Scientist: What surface does this minibinder cover on the alpha subunit of translation initiation factor eIF2B?

The target sequence is MRRGGAPRAVSVRPAAGSLAGPARGSACGVGTLGLHSPEGTMDNKELIQYFKSQMRGDPDMASAVAAIRTLLEFLKRDTGETIQGLRANLTSAIETLCGVDSSVAVSSGGELFLRFISLTSLEYSDYSKCKKIMIERGELFLRRISLSRNKIADLCHTFIKDGARILTHAYSRVVLRVLEAAVAAKKRFSVYITESQPDLSGKKMAKALCHLNVPVTVVLDAAVGYIMEKVDLVIVGAEGVVENGGIINKIGTNQMAVCAKAQNKPFYVVAESFKFVRLFPLNQQDVPDKFKYKADTLLKSVETGQDLKEEHPWVDYTAPSLITLLFTDLGVLTPSAVSDELIKLYL

The starting binder is SEEARREFRRFSRFFRRFARRVLRRAERRGSKYAETFRKTLEAFNRGNYERAFKLLYDIYKETENENEKTVAFFQMYLIADIAVLKDR

Colleague: Its first, third and fourth helices cover a patch of target helices and loops, including the C-terminal tail, where hydrophobic side chains mix with charged ones. All structures and mutation effects here are computed predictions, not measurements.

Scientist: True or false: isoleucine in place of the binder's Phe53, with glutamate in place of Asn67, would cost binding.

Colleague: True, binding is predicted to drop. In the parent, the best design so far, Phe53 rests against target Phe116, Leu119 and Arg137, and Asn67 against target Tyr346. The candidate has no reliable placement, and either mutation could be responsible.

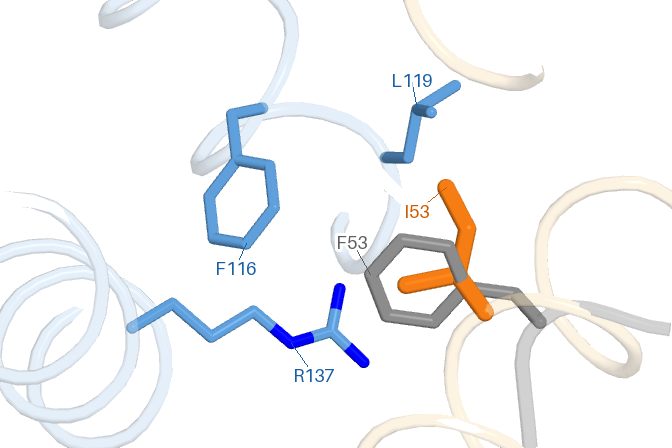
Isoleucine in place of Phe53 near Phe116, Leu119 and Arg137, with the old side chain gray, the new orange and target residues blue. Each close-up shows one of several predicted models, with close polar atoms joined by dashes; the text counts only contacts that most of the models share.

Scientist: With only glutamate in place of Phe53, is binding tightened or loosened?

Colleague: Loosened, the prediction suggests, and the docking is uncertain. Although target Arg137 is nearby, a carboxylate probably cannot replace the ring's hydrophobic contact with Phe116 and Leu119.

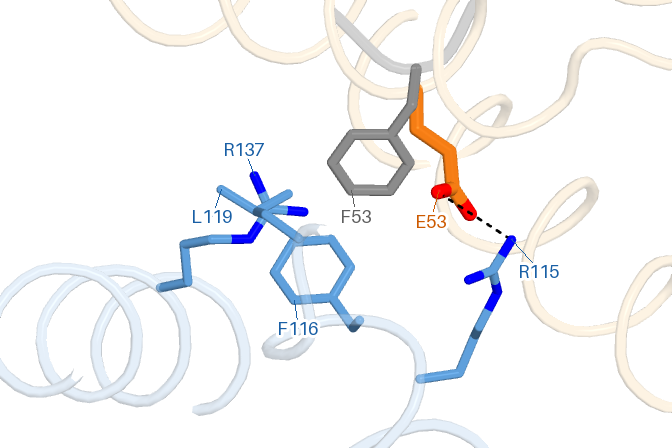
Glutamate in place of Phe53, with target Arg115, Phe116, Leu119 and Arg137.

Scientist: Are alanine in place of Arg29 and glutamate in place of Ala80 likely to be harmful?

Colleague: Yes, they are predicted to be, leaving no dependable pose. Arg29 only grazes target Tyr346, while Ala80 sits against target Phe116. A charge beside that ring may be costly, but the mutations aren't separated.

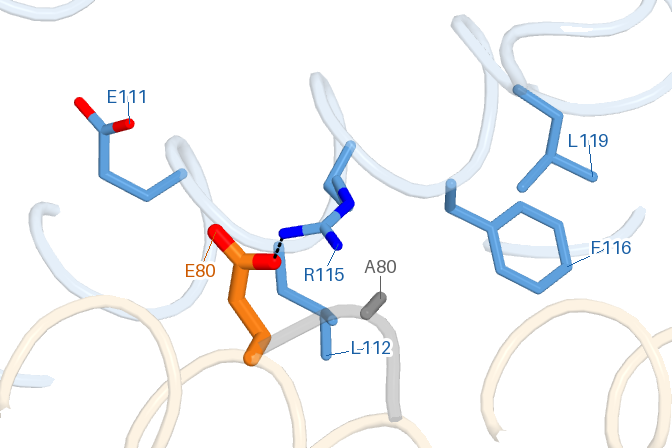
Glutamate in place of Ala80, with target Glu111, Leu112, Arg115, Phe116 and Leu119.

Scientist: Tell me whether isoleucine in place of Met76 gains or loses affinity.

Colleague: It loses predicted affinity, and its placement is unclear. Met76 also leans on target Phe116. Both side chains are hydrophobic, so flexible methionine may simply fit better than branched isoleucine.

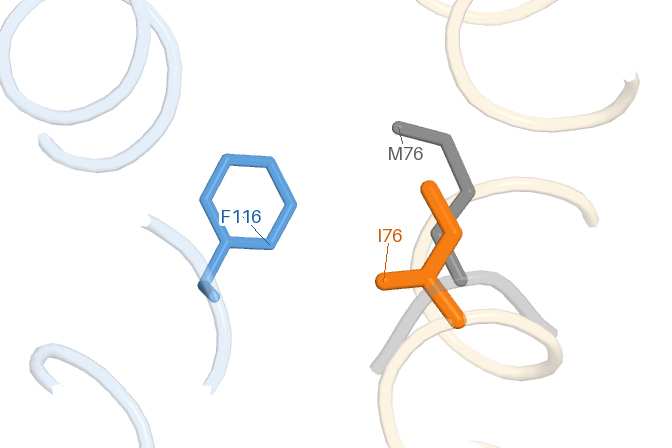
Isoleucine in place of Met76, beside target Phe116.

Scientist: Take methionine in place of Tyr60, tyrosine in place of Glu66, lysine in place of Phe73 and serine in place of Tyr77. True or false: they would cost binding.

Colleague: True, the predicted loss is large, with no credible pose. In the parent, Tyr60 contacts target Leu140 and Arg144, and Glu66 forms salt bridges to Arg144 and Lys151. Phe73 nestles among target Phe116, Leu140, Phe141 and Arg144, while Tyr77 meets Leu112. Charge pairing and aromatic packing go together, so no single mutation can be blamed.

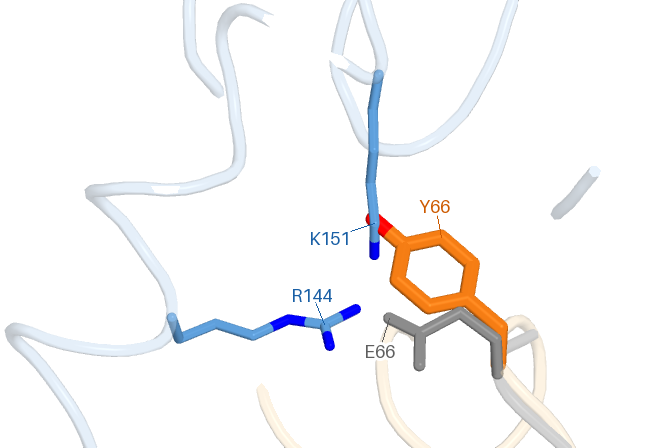
Tyrosine in place of Glu66, overlaid on the parent's pose, with target Arg144 and Lys151.

Scientist: Do leucine in place of Phe11 and proline in place of Val84 tighten or loosen binding?

Colleague: They loosen it in the model, and the docking is unresolved. Phe11 lies against target Glu243 and Arg278, and Val84 against Arg115. Proline could disrupt the fourth helix, though its effect isn't isolated.

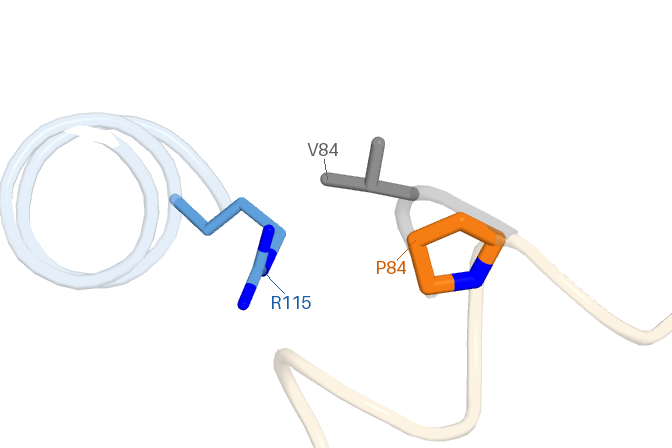
Proline in place of Val84, beside target Arg115.

Scientist: Is leucine in place of Phe73 likely to be harmful?

Colleague: Yes, harm is expected, and no pose is convincing. Leucine stays hydrophobic but presumably cannot fill the space between target Phe116, Leu140, Phe141 and Arg144 as the broad ring does.

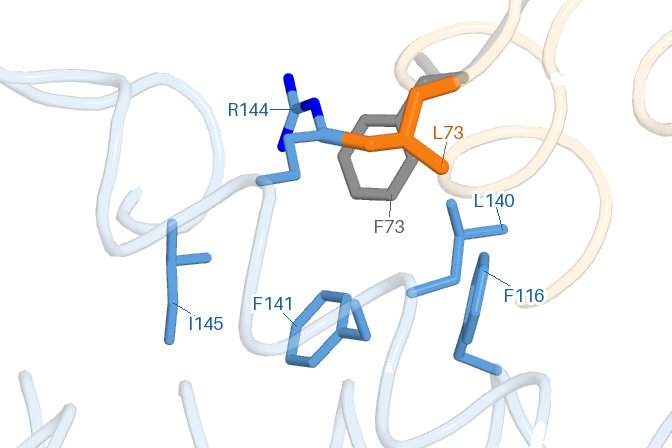
Leucine in place of Phe73, with target Phe116, Leu140, Phe141, Arg144 and Ile145.

Scientist: Does glutamate in place of Tyr57 gain or lose affinity?

Colleague: It gains predicted affinity. Tyrosine's contact with target Leu140 gives way to a salt bridge with Arg137, suggesting that complementary charge serves better here. Binder Arg21 also pairs with target Asp340, and binder Arg25 and Asn67 gain hydrogen bonds to the tail's backbone. This candidate becomes the parent.

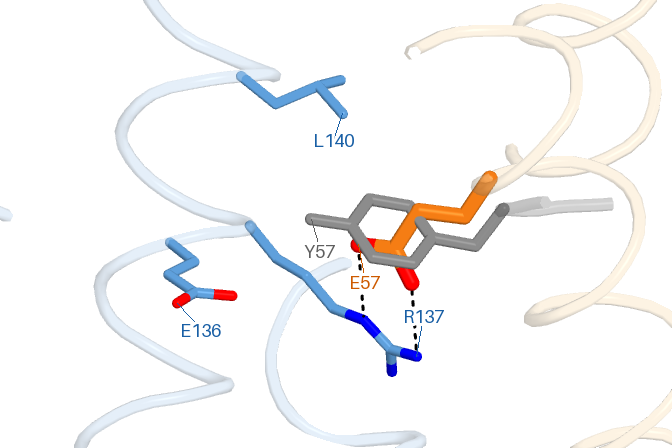
Glutamate in place of Tyr57, with target Glu136, Arg137 and Leu140.

Scientist: True or false: aspartate in place of Glu66 would cost binding.

Colleague: False, predicted binding is about the same. The shorter acid keeps the salt bridges to target Arg144 and Lys151, so charge seems to matter more than length. The pose shifts, and binder Arg21 and Asn67 lose their links to target Asp340 and Tyr346. The parent keeps glutamate.

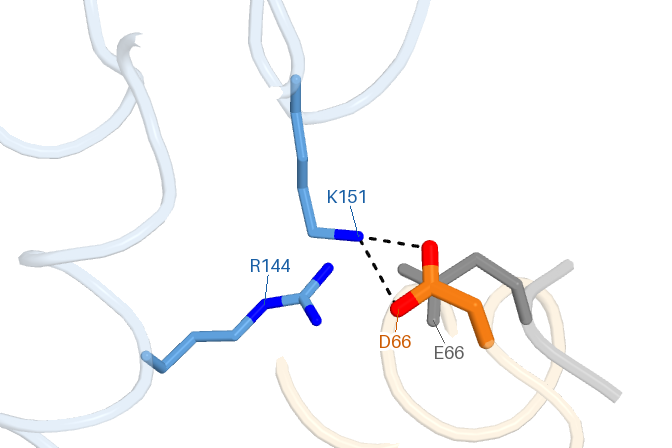
Aspartate in place of Glu66, with target Arg144 and Lys151.

Scientist: With tryptophan in place of Phe53, is binding tightened or loosened?

Colleague: Greatly loosened, by the prediction, with no trustworthy placement. The larger ring may crowd target Phe116, Leu119 and Arg137. Taken with the isoleucine and glutamate candidates, this suggests a site suited to phenylalanine's particular shape.

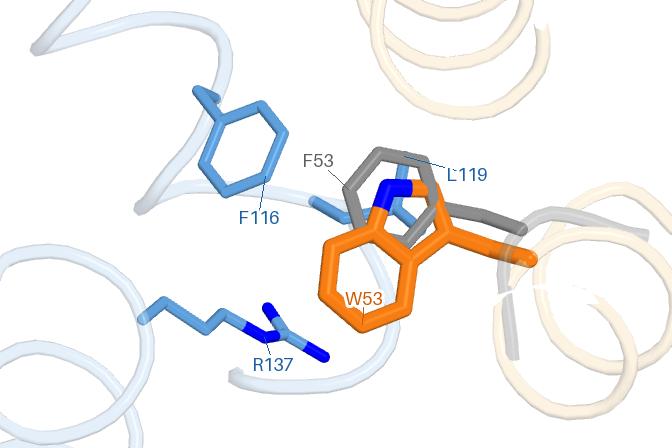
Tryptophan in place of Phe53, with target Phe116, Leu119 and Arg137.

Scientist: Is valine in place of Ala80 likely to be harmful?

Colleague: Yes, the model finds it harmful. Alanine now just brushes target Arg115, Phe116 and Leu119, whereas valine presses on the first two. But binder Glu66 loses its bridge to target Lys151, and binder Asn67 and Thr70 lose packing against Tyr346. Added bulk may unsettle the helix farther along.

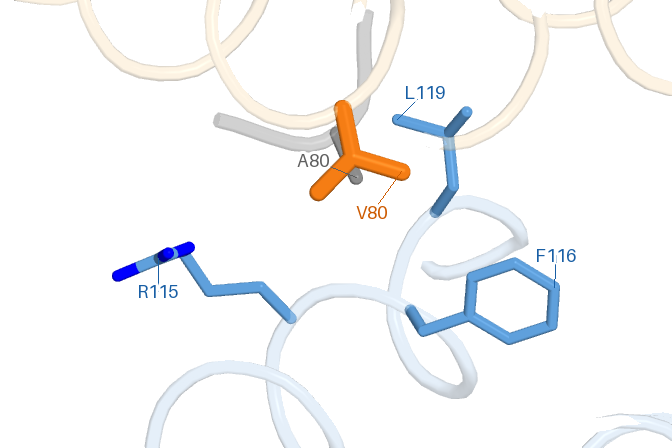
Valine in place of Ala80, with target Arg115, Phe116 and Leu119.

Scientist: Tell me whether leucine in place of Asp81 gains or loses affinity.

Colleague: It gains, in the prediction. Aspartate forms salt bridges with target Arg115 and Arg278, while leucine merely skims Leu112, so the local contacts don't explain it. Neighbors may: binder Ala80 settles onto target Phe116, Ala83 meets Arg115, and Asp87 bridges to that arginine, though Asn67 loses its hydrogen bond to target Tyr346. Leucine is carried forward.

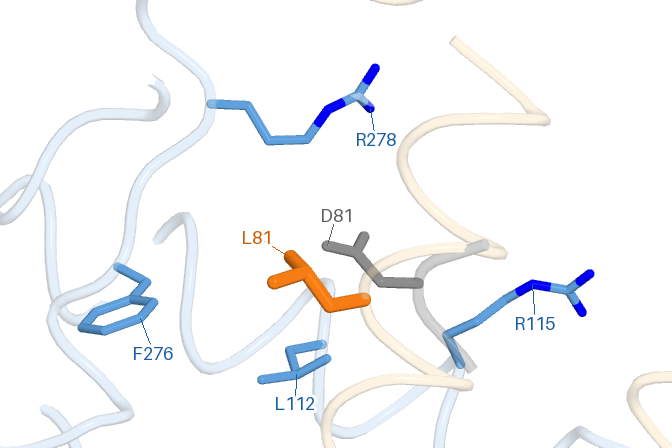
Leucine in place of Asp81, with target Leu112, Arg115, Phe276 and Arg278.

Scientist: True or false: leucine in place of Glu50, with tyrosine in place of Ala83, would cost binding.

Colleague: True, computed binding falls. Glu50 touches target Leu119, Thr120 and Ser121, and leucine keeps only Leu119. Tyr83 also meets Leu119, giving up alanine's contact with Arg115. Either loss could matter.

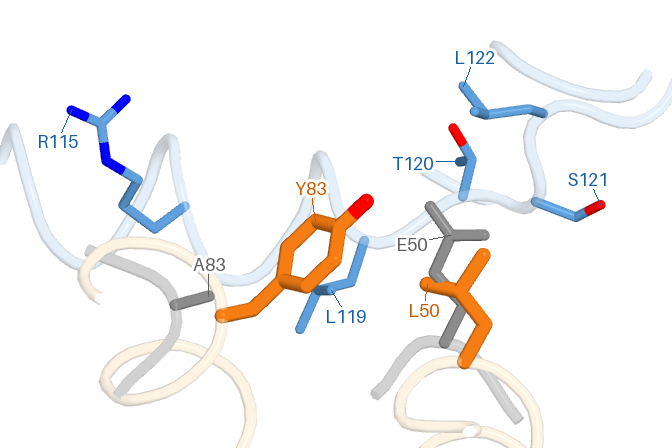
Leucine in place of Glu50 and tyrosine in place of Ala83, with target Arg115, Leu119, Thr120, Ser121 and Leu122.

Scientist: Consider tyrosine in place of both Arg10 and Met76, leucine in place of Val71 and histidine in place of Tyr77. Tighter or looser?

Colleague: Much looser, as modelled, with no settled pose. Arg10 and Val71 make only glancing contacts in the parent. Met76 rests on target Phe116, while Tyr77 contacts target Leu112 and Ser273 and hydrogen-bonds to the latter's backbone. Those two are likelier causes, but neither is isolated.

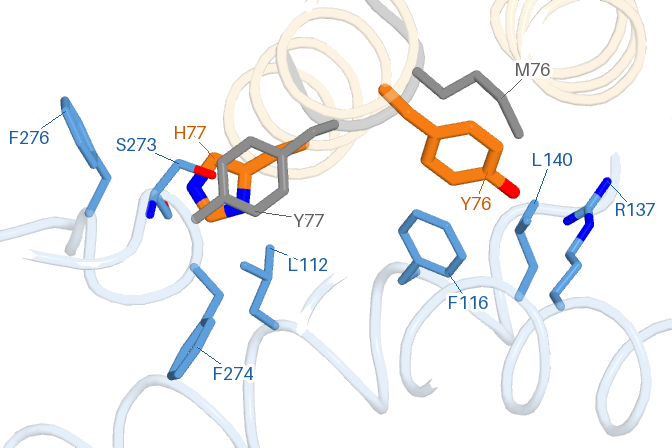
Histidine in place of Tyr77 and tyrosine in place of Met76, with target Leu112, Phe116, Arg137, Leu140, Ser273, Phe274 and Phe276.

Scientist: Are valine in place of Phe11 and glutamate in place of Tyr60 likely to be harmful?

Colleague: No, they are predicted to help. Position 11 trades a faint touch on target Glu243 for equally faint ones on Val277 and Phe280. Glu60 keeps target Leu140 but loses Arg144, and binder Tyr77 loses packing on Ser273. An acid may suit the nearby arginines, but no new salt bridge appears, so the gain is unexplained. Both mutations join the parent.

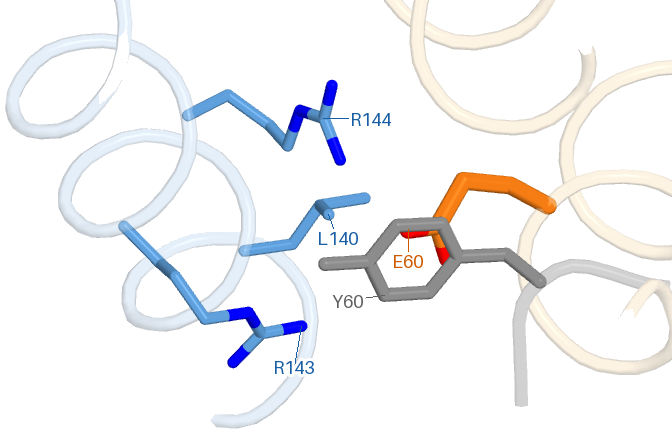
Glutamate in place of Tyr60, with target Leu140, Arg143 and Arg144.

Scientist: Does arginine in place of Leu85 gain or lose affinity?

Colleague: It loses a great deal of predicted affinity and cannot be placed reliably. Leu85 has no consistent target contact in this parent, so contacts give no explanation. Repulsion from target arginines is one possibility.

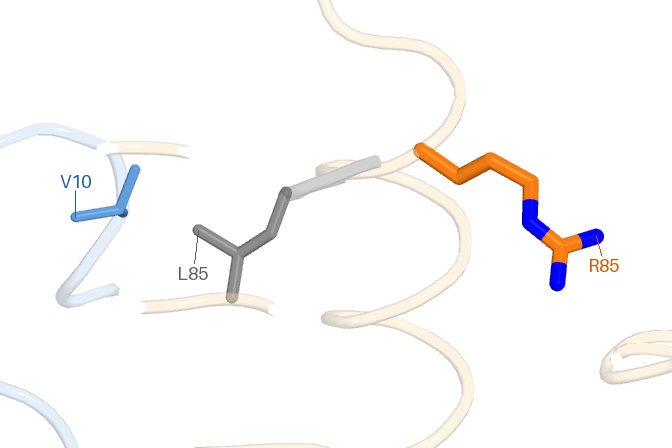
Arginine in place of Leu85, overlaid on the parent's pose, with target Val10.

Scientist: Take arginine in place of Glu7, asparagine in place of Arg21, glutamate in place of Arg25 and valine in place of Ala83. True or false: they would cost binding.

Colleague: False, predicted binding improves. Position 7 stays against target Phe280, position 25 stays against Leu345 and Leu347, and position 21 still only grazes the tail. Val83 adds target Leu119 to its Arg115 contact. Binder Arg10 and Phe18 gain packing on target Glu243 and Leu342. Broader packing may help, but all four mutations share the credit and carry forward.

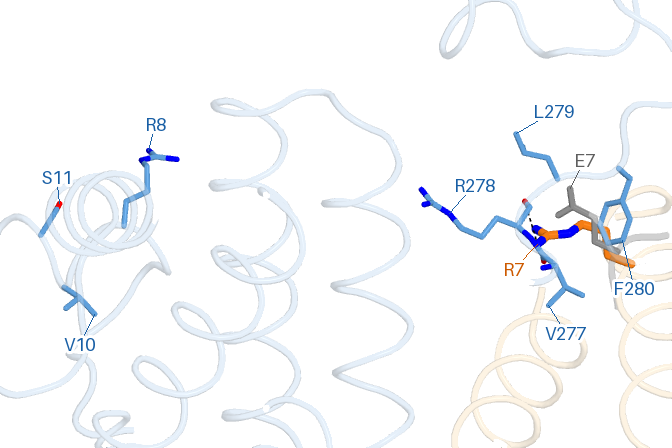
Arginine in place of Glu7, with target Arg8, Val10, Ser11, Val277, Arg278, Leu279 and Phe280.

Scientist: Which design is best overall?

Colleague: That last candidate, predicted to bind far better than the start, with a confidently modelled interface. It carries Arg7, Val11, Asn21, Glu25, Glu57, Glu60, Leu81 and Val83.

Its sequence is SEEARRRFRRVSRFFRRFARNVLREAERRGSKYAETFRKTLEAFNRGNYERAFKLLEDIEKETENENEKTVAFFQMYLIALIVVLKDR

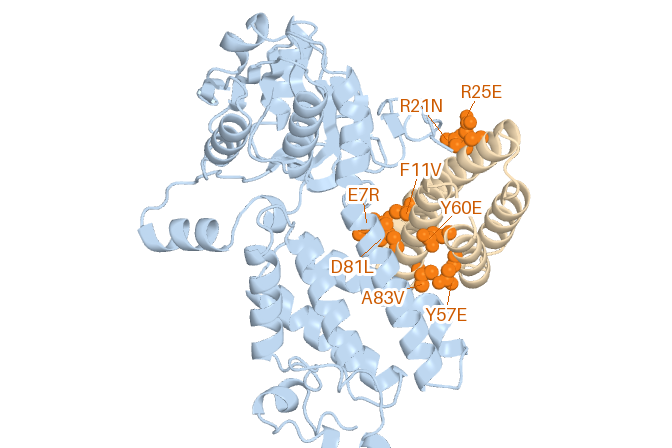
The final complex, with the target pale blue, the binder pale orange and side chains that differ from the start as orange spheres.

Scientist: What does this target want from a binder?

Colleague: The predictions favor a closely fitted hydrophobic core around target Phe116: binder Phe53 and Phe73, flexible Met76 and small Ala80. Beside it, binder Tyr77 meets target Leu112, Phe141 and Phe274, although it is never changed alone. Binder Phe18 and Phe74 pack against target Leu330, and the first helix extends along the tail.

Around that core, they favor acids facing the target's basic residues: Glu57 for Arg137, either glutamate or aspartate at 66 for Arg144 and Lys151, and Asp87 for Arg115. Position 81 does better with leucine than aspartate, so not every salt bridge is worth keeping.

They argue against charge or a larger ring at 53, a smaller side chain at 73, isoleucine at 76, extra bulk at 80 and arginine at 85. Proline at 84 is also suspect, though only seen alongside another mutation.